# Mutating an antibody Fv against a PEGA domain-containing protein

The surface covered by the starting antibody Fv combined a tryptophan, several prolines and a valine with exposed arginines. It belonged to a PEGA domain-containing protein from Alcaligenaceae, of which the sequence used may be one domain. None of the binders was made or assayed, so all structures and binding effects are computed predictions.

Target sequence: MAVRVAVRPWGEVLINGRSRGVSPPLREISLAPGRYQVTVRNASAGDHSMTLTVAPDRPAVISHEFK

Starting Fv: VH: QVKLVQSGAEVKKPGASVKVSCKASGYNFANYLIAWVRQAPGQGLEWIGEILPAAGATNYAQKFQGRATMTADTSTSTVYMELSSLRSEDTAVYYCARTESYYYPMDVWGQGTTVTVSS VL: DIQMTQSPSSLSASVGDRVTITCQASQDIDDELNWYQQKPGKAPKLLIYYADKLQSGVPSRFSGSGSGTDYTFTISSLQPEDIATYYCQQYDSSPYTFGGGTKVEIK

Here is the predicted structure of the unmutated complex.
Amino acid sequence: MAVRVAVRPWGEVLINGRSRGVSPPLREISLAPGRYQVTVRNASAGDHSMTLTVAPDRPAVISHEFK
Amino acid sequence: QVKLVQSGAEVKKPGASVKVSCKASGYNFANYLIAWVRQAPGQGLEWIGEILPAAGATNYAQKFQGRATMTADTSTSTVYMELSSLRSEDTAVYYCARTESYYYPMDVWGQGTTVTVSS
Amino acid sequence: DIQMTQSPSSLSASVGDRVTITCQASQDIDDELNWYQQKPGKAPKLLIYYADKLQSGVPSRFSGSGSGTDYTFTISSLQPEDIATYYCQQYDSSPYTFGGGTKVEIK
């Protein structure tokens, strides 16, 4: 399942504790259906965590804006 | 104001490498993508790749993977693009451009750097 | 890679004419499309982003529309300073490919 990723201005994206890269330029992550713990990490702003559910035919987005 | 200034023209022989610089000013350099786009004489625009300076994270077009290397120096607000194993087809004007962070258009462009590859 | 087919490759029009340029993407790009203007010897300049949003400082005679695979750029009343080559670019998936360009001339 393709999951869109949009972190502003930027953030490292960790899925169940594993880094999948930095958004931007990362804009998409492939994940099997299931539940995931997501952390977005910015060097200046710190961490933001969320739970993500990926389901068939249900679009999922990882989105966060650091202030 | 927001400005991108590129290094001067380069003449190279086939097989050599070229490194073009792009110095940014007037904004928070580390937080915005810098993309590289080239234009061969009389031709259209070709996207090469992009870098996020804060993290050094890169994304390259597959065509340039292995030949293009982008780096950033946040202390001088400068991005570099190095292209190796040059061929005559690499003759082009090379542009850097800042990518806006919300919708990702290339909203500010450098003046371009002409790279000529000839024997 | 997403192919962007831009047409026409060139056109000639009179001052005051309505000019229409099209881009067709090889797959749905979900309005993630930009339009740029490039004058000879100059870097490109962003005009339209996200298919229909006008960049700050760009005259209102420029507009964009479309959805899915089919996108249109319009100059409502062509001016002498609009002589340029126009490019579309998709940013739905990397590499973020450009159309082949449309050269616009006055005549």

Binder residues carry the prefix H: (heavy chain) or L: (light chain), and target residues have none. Numbering is sequential along each chain rather than by an antibody scheme.

At the start, CDR-H1 and CDR-H2 covered P9, W10, V22, P24 and P25. CDR-H3 met R8 and P24, while the light chain engaged R4 and R27. Each step mutated the current lead, initially the starting Fv, and was compared with it.

## 1. H:L52->Y

The predicted consequence of H:L52->Y for complex formation was a large loss. In CDR-H2, the leucine had packed against W10 and P24. The variant could not be placed reliably on the target, so its contacts were unknown. A rigid, larger phenol may not have fitted between those rings.

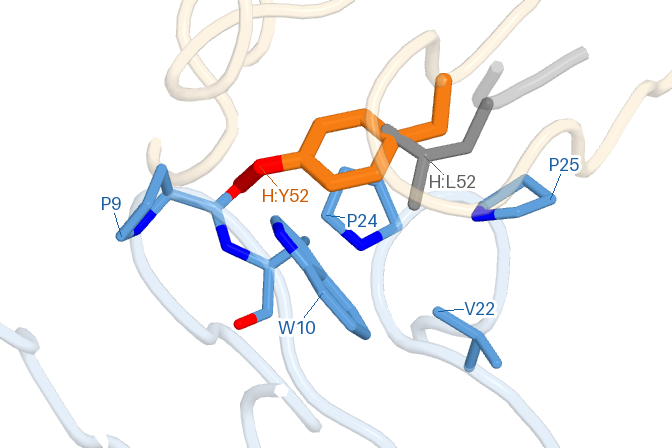
H:L52->Y near P9, W10, V22, P24 and P25, with the old side chain gray, the new one orange and target residues blue. The close-ups each come from a single predicted structure, whose polar contacts are dashed; the text counts only contacts that most of the models share.

## 2. L:Y91->E

Of the current lead and the L:Y91->E variant, neither was the clearly better predicted binder. This CDR-L3 tyrosine had hydrogen-bonded to R27 through its backbone, whereas the glutamate only grazed it. R27 instead engaged H:E50 and L:Y96, while the salt bridges from L:E32 to R27 and L:D92 to R4 disappeared. The exchanges apparently cancelled, and the tyrosine stayed.

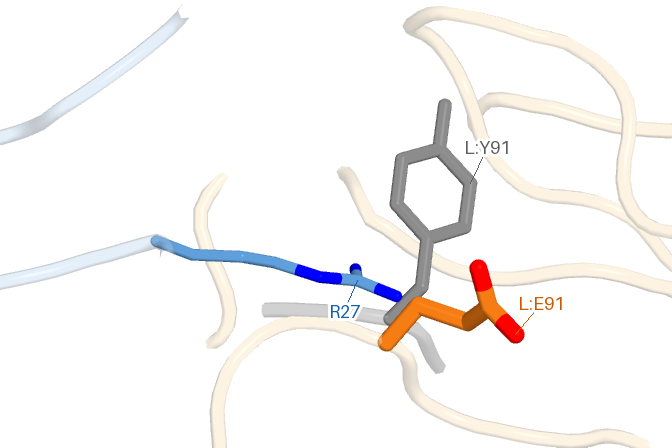
L:Y91->E beside R27.

## 3. H:Y102->N

In the H:Y102->N variant, the binder's predicted hold on the target was essentially unchanged. The CDR-H3 tyrosine had rested on R8 and made a backbone hydrogen bond to it, while asparagine scarcely reached it. The tyrosine was kept, although it seemed to contribute little.

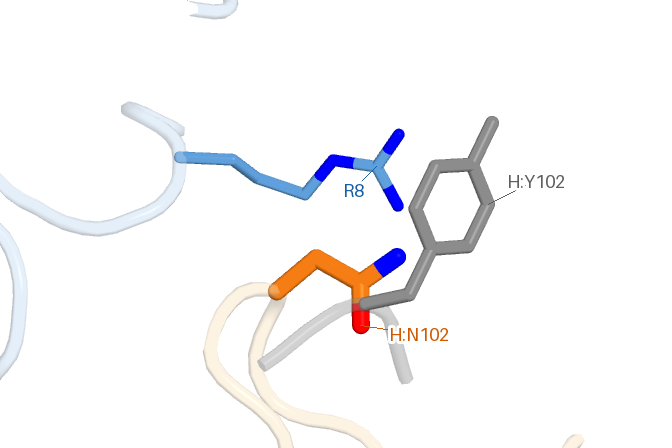
H:Y102->N beside R8.

## 4. H:Y102->W

For complex formation, H:Y102->W brought a predicted gain. Tyrosine had contacted only R8, but tryptophan lay across the strand residues V7, R8, H64 and E65. Nearby, H:E100 formed a salt bridge with R8, and H:S101 bonded to the P9 backbone and packed on P24, which H:Y104 left. The broad indole probably covered surface that neither tyrosine nor asparagine could span. This variant became the current lead.

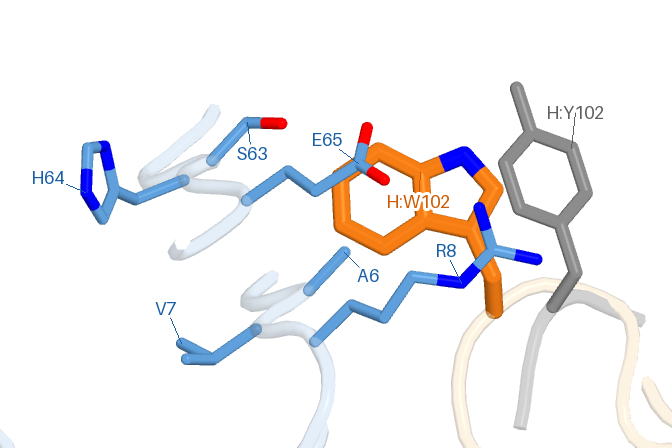
H:Y102->W with A6, V7, R8, S63, H64 and E65.

## 5. H:N31->V

Between the current lead and the H:N31->V variant, the lead was by far the better predicted binder. The CDR-H1 asparagine had packed on P9 and hydrogen-bonded to W10, whereas valine only packed on W10. H:S101 also lost its P9 bond and P24 contact, and H:W102 left V7. A branched, nonpolar side chain here may have disturbed the seating of CDR-H3.

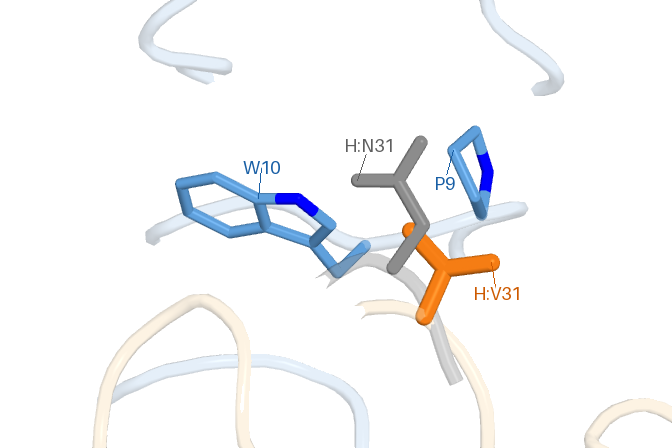
H:N31->V beside P9 and W10.

## 6. L:Y96->W

With L:Y96->W, the modelled hold on the target was weaker. The CDR-L3 tyrosine had only brushed R27, and tryptophan packed against it. However, H:S101 lost its bond to P9, and H:W102 lost V7 and H64. The added bulk appeared to buy local contact at the expense of the heavy chain's fit.

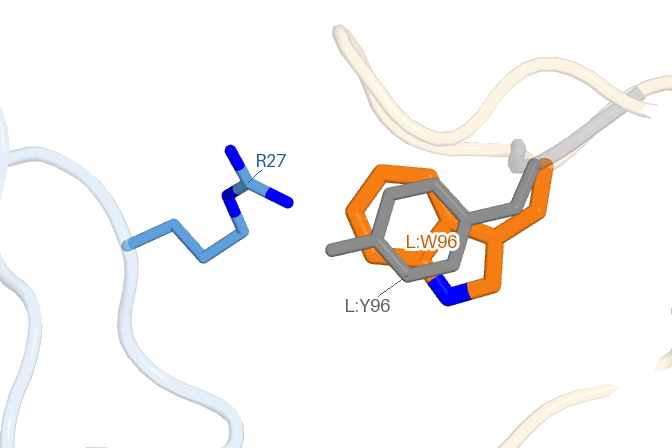
L:Y96->W beside R27.

## 7. H:A30->T, H:S101->D and H:Y103->R

Together, H:A30->T, H:S101->D and H:Y103->R caused a large predicted loss in complex formation. The serine had bonded to the V7 and P9 backbone and packed on P24; aspartate instead packed and formed a salt bridge with R8. H:T30 and H:R103 lacked even their predecessors' marginal contacts with W10 and R8, respectively. H:W102 moved from V7, R8 and H64 toward A6 and R27. The new charge pair evidently did not compensate, although no single mutation could be blamed.

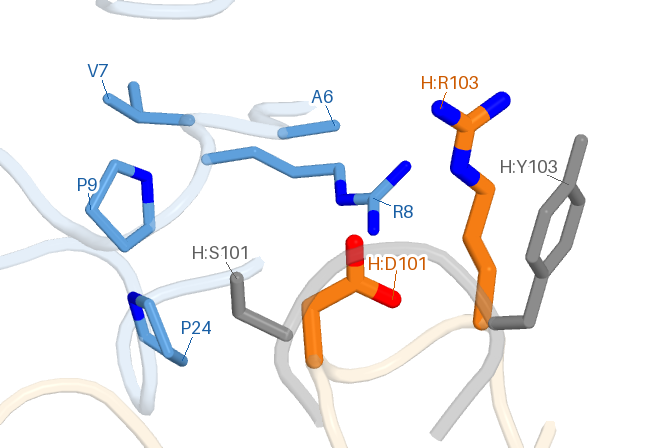
H:S101->D and H:Y103->R with A6, V7, R8, P9 and P24.

## 8. H:Y103->D and H:Y104->W

Of the current lead and the variant with H:Y103->D and H:Y104->W, the lead was predicted to bind better. In CDR-H3, H:Y103 had skimmed R8 and H:Y104 had packed on R27, but neither replacement kept a stable contact. H:W102 gained A6 but lost H64, and both the H:E100 salt bridge and the H:S101 bond to P9 disappeared. The pair may have shifted the loop.

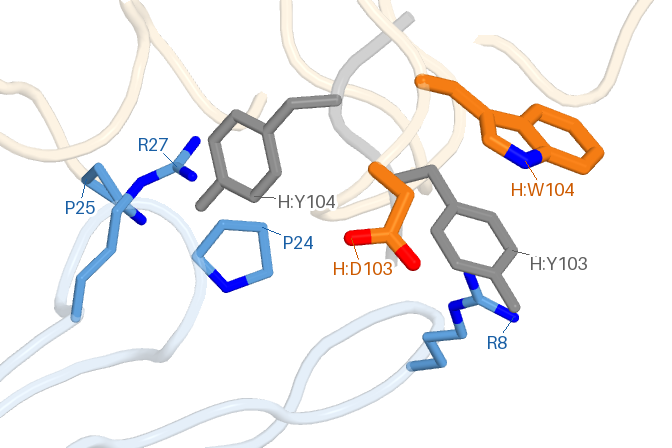
H:Y103->D and H:Y104->W with R8, P24, P25 and R27.

## 9. H:A57->L and H:S101->I

In the variant with H:A57->L and H:S101->I, the predicted hold was much weaker. The CDR-H2 alanine had sat against P25, and the serine had bonded to the target backbone. No dependable binding arrangement emerged. Either larger side chain could have crowded the prolines, and isoleucine also lacked a hydroxyl.

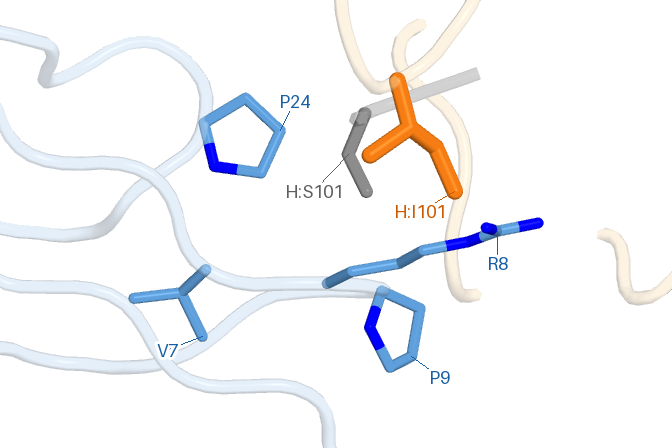
H:S101->I with V7, R8, P9 and P24.

## 10. H:S101->T and L:D92->H

The computed effect of H:S101->T with L:D92->H on complex formation was a gain. Threonine kept the P9 backbone bond and P24 contact, gave up the V7 bond, and added packing on P9, plausibly through its extra methyl group. In CDR-L3, histidine kept the backbone hydrogen bond to R4 without the aspartate's salt bridge. Their separate contributions were unresolved, and both were carried into the current lead.

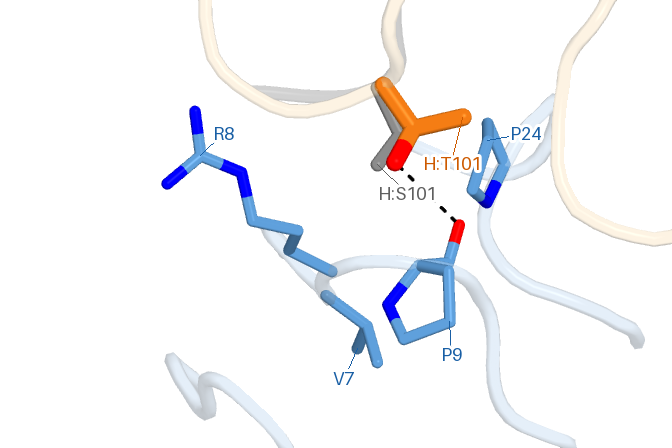
H:S101->T with V7, R8, P9 and P24.

## 11. H:T101->K, H:W102->S and L:Y91->A

Set against the variant with H:T101->K, H:W102->S and L:Y91->A, the current lead was much the better predicted binder. Serine hardly reached R8, where tryptophan had covered A6, V7, R8, H64 and E65. Lysine still packed on P9 but exchanged the P9 hydrogen bond for one from its own backbone to R8. L:A91 kept the backbone bond to R27, while the H:E100 salt bridge and the L:H92 bond to R4 were lost. Removing the indole was a likely contributor.

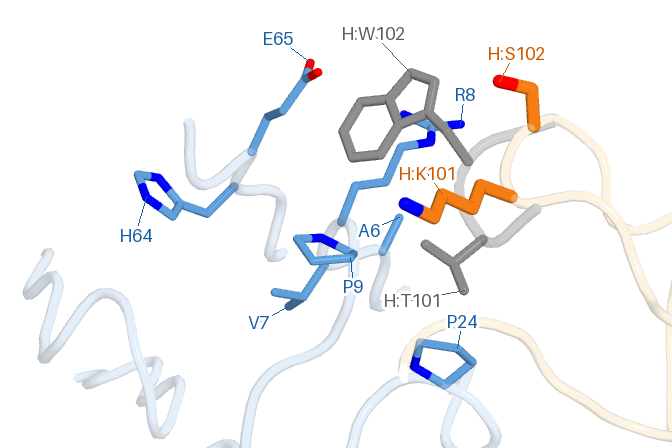
H:T101->K and H:W102->S with A6, V7, R8, P9, P24, H64 and E65.

## 12. H:N31->D and H:Y104->F

With H:N31->D and H:Y104->F, the binder was predicted to hold the target far more weakly. Aspartate kept the P9 contact and W10 hydrogen bond and also packed on W10. Phenylalanine kept R27 and added P24. Despite these local additions, H:T101 lost its bond to P9, and H:W102 lost V7 and H64, suggesting that CDR-H3 sat less well.

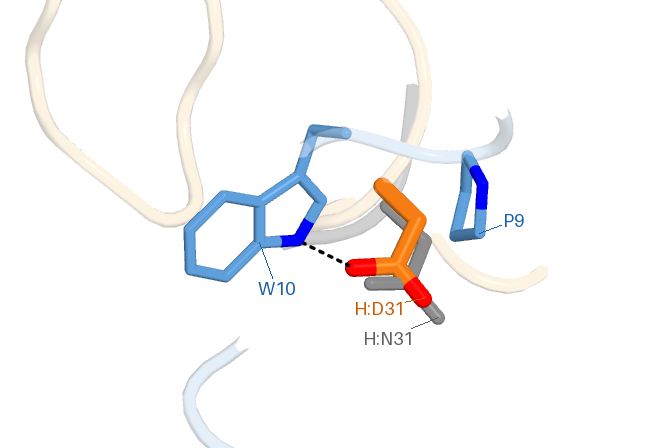
H:N31->D beside P9 and W10.

## 13. H:A55->P, H:W102->Y and L:H92->A

Combining H:A55->P, H:W102->Y and L:H92->A gave a large predicted loss in complex formation. In CDR-H2, proline added W10 to the alanine's V22 contact. Tyrosine retained only R8 from the tryptophan's broad footprint, and L:A92 lost the bond to R4. H:E100 released R8 and H:T101 released P9. This largely reversed the changes of step 4, although the other mutations may have shared the cost.

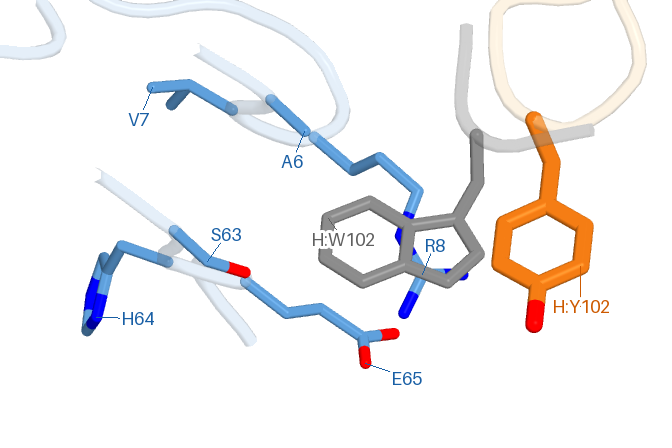
H:W102->Y with A6, V7, R8, S63, H64 and E65.

## 14. H:N31->D, H:Y104->F and H:P105->S

Of the current lead and the variant with H:N31->D, H:Y104->F and H:P105->S, the variant was the better predicted binder. H:D31 packed on P9 without the asparagine's hydrogen bond to W10, which bonded instead to the H:A30 backbone. H:F104 again added P24 to R27.

The only difference from step 12 was H:P105->S, so this mutation turned the outcome in that background, although neither proline nor serine made lasting contact with the target. Removing the proline's backbone constraint may have let CDR-H3 accommodate the other changes, since H:T101 now kept its P9 bond and H:W102 kept V7 and H64. All three mutations entered the current lead.

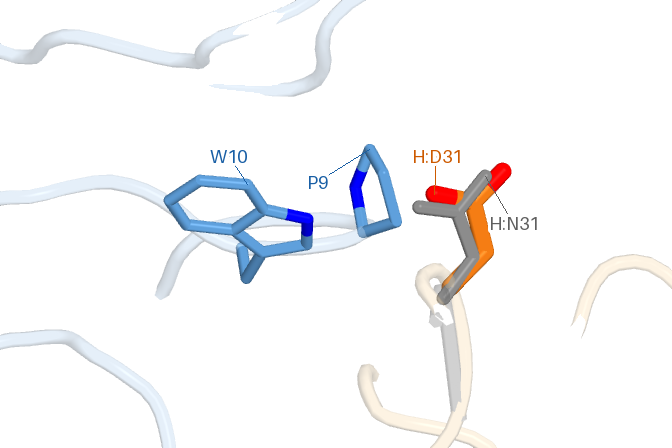
H:N31->D beside P9 and W10.

## 15. H:A54->D, H:Y103->W and H:F104->V

In the variant with H:A54->D, H:Y103->W and H:F104->V, the computed hold was far weaker. H:A54 in CDR-H2 had packed on W10, H:Y103 had grazed R8, and H:F104 had spanned P24 and R27. The new complex was too uncertain to interpret. A charge against W10 or the redistribution of bulk in CDR-H3 could have been responsible.

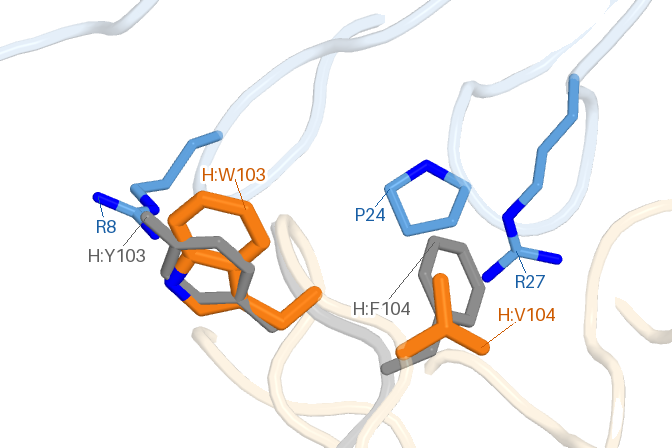
H:Y103->W and H:F104->V with R8, P24 and R27.

## 16. H:T101->N, H:W102->K and L:H92->F

The predicted consequence of H:T101->N, H:W102->K and L:H92->F for complex formation was a loss. Asparagine kept the P9 hydrogen bond and P24 contact but no longer packed on P9. Lysine touched only R8, a residue of like charge, and L:F92 lost the bond to R4. The H:E100 salt bridge broke, and W10 switched its hydrogen bond from H:A30 to H:D31. New packing by H:L33 on P25 and H:A57 on V22 apparently did not offset these losses.

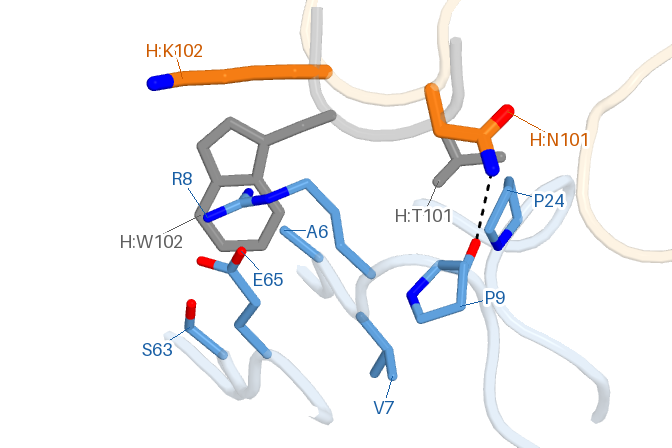
H:T101->N and H:W102->K with A6, V7, R8, P9, P24, S63 and E65.

## 17. H:A30->S and L:Y96->F

Compared with the variant carrying H:A30->S and L:Y96->F, the current lead was the far better predicted binder. In CDR-H1, serine preserved the backbone bond to W10. L:Y96 hydrogen-bonded to R27 in this lead, whereas phenylalanine, lacking the hydroxyl, made only slight contact. That lost bond was a plausible cause, but the contacts did not fully explain so large a change.

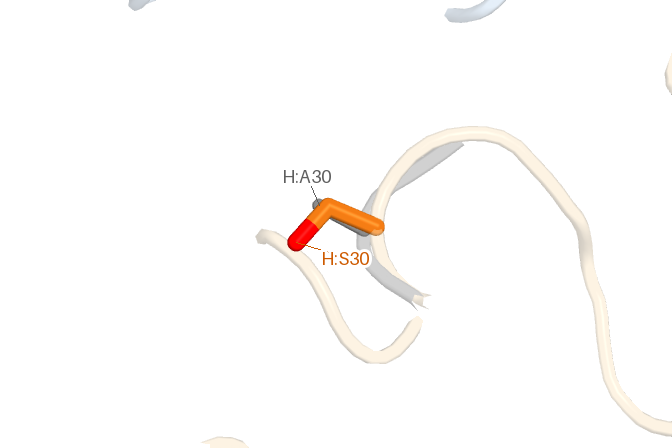
Close-up of H:A30->S, with no target residue near enough to be drawn.

## The final design and what the target favors

The best design was that of step 14, carrying H:N31->D, H:S101->T, H:Y102->W, H:Y104->F, H:P105->S and L:D92->H. It was predicted to bind far better than the starting Fv, with a confidently modelled interface.

Final Fv: VH: QVKLVQSGAEVKKPGASVKVSCKASGYNFADYLIAWVRQAPGQGLEWIGEILPAAGATNYAQKFQGRATMTADTSTSTVYMELSSLRSEDTAVYYCARTETWYFSMDVWGQGTTVTVSS VL: DIQMTQSPSSLSASVGDRVTITCQASQDIDDELNWYQQKPGKAPKLLIYYADKLQSGVPSRFSGSGSGTDYTFTISSLQPEDIATYYCQQYHSSPYTFGGGTKVEIK

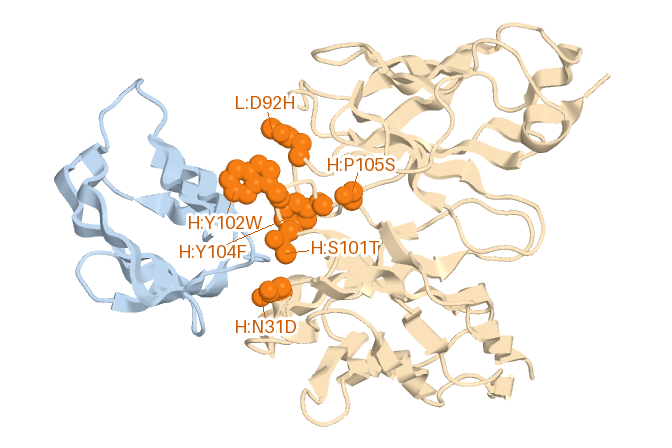
The final complex, with the target pale blue, the binder pale orange and side chains that differ from the start as orange spheres.

The predictions favored a well-seated CDR-H3. Tryptophan at H:102, covering A6, V7, R8 and H64, was the clearest individual gain. Beside it, H:E100 paired with R8, and a small hydroxyl side chain at H:101 bonded to the P9 backbone. Phenylalanine at H:104 spanned P24 and R27, but its pairing with aspartate at H:31 was favorable only with serine replacing proline at H:105.

Around W10, V22, P24 and P25, the favored design kept compact nonpolar residues: leucines at H:33 and H:52 and alanines at H:54, H:55 and H:57. R4 and R27 were met by the charge of L:E32, the backbones of L:91 and L:92, and the hydroxyl of L:Y96.

The predictions argued against tyrosine at H:52, valine at H:31 and tryptophan at L:96, and against combinations that removed H:W102 or put a charge or a large nonpolar group at H:101. Extra local packing or a new salt bridge was not favored when it came with a looser fit of CDR-H3 along V7, R8, P9 and H64.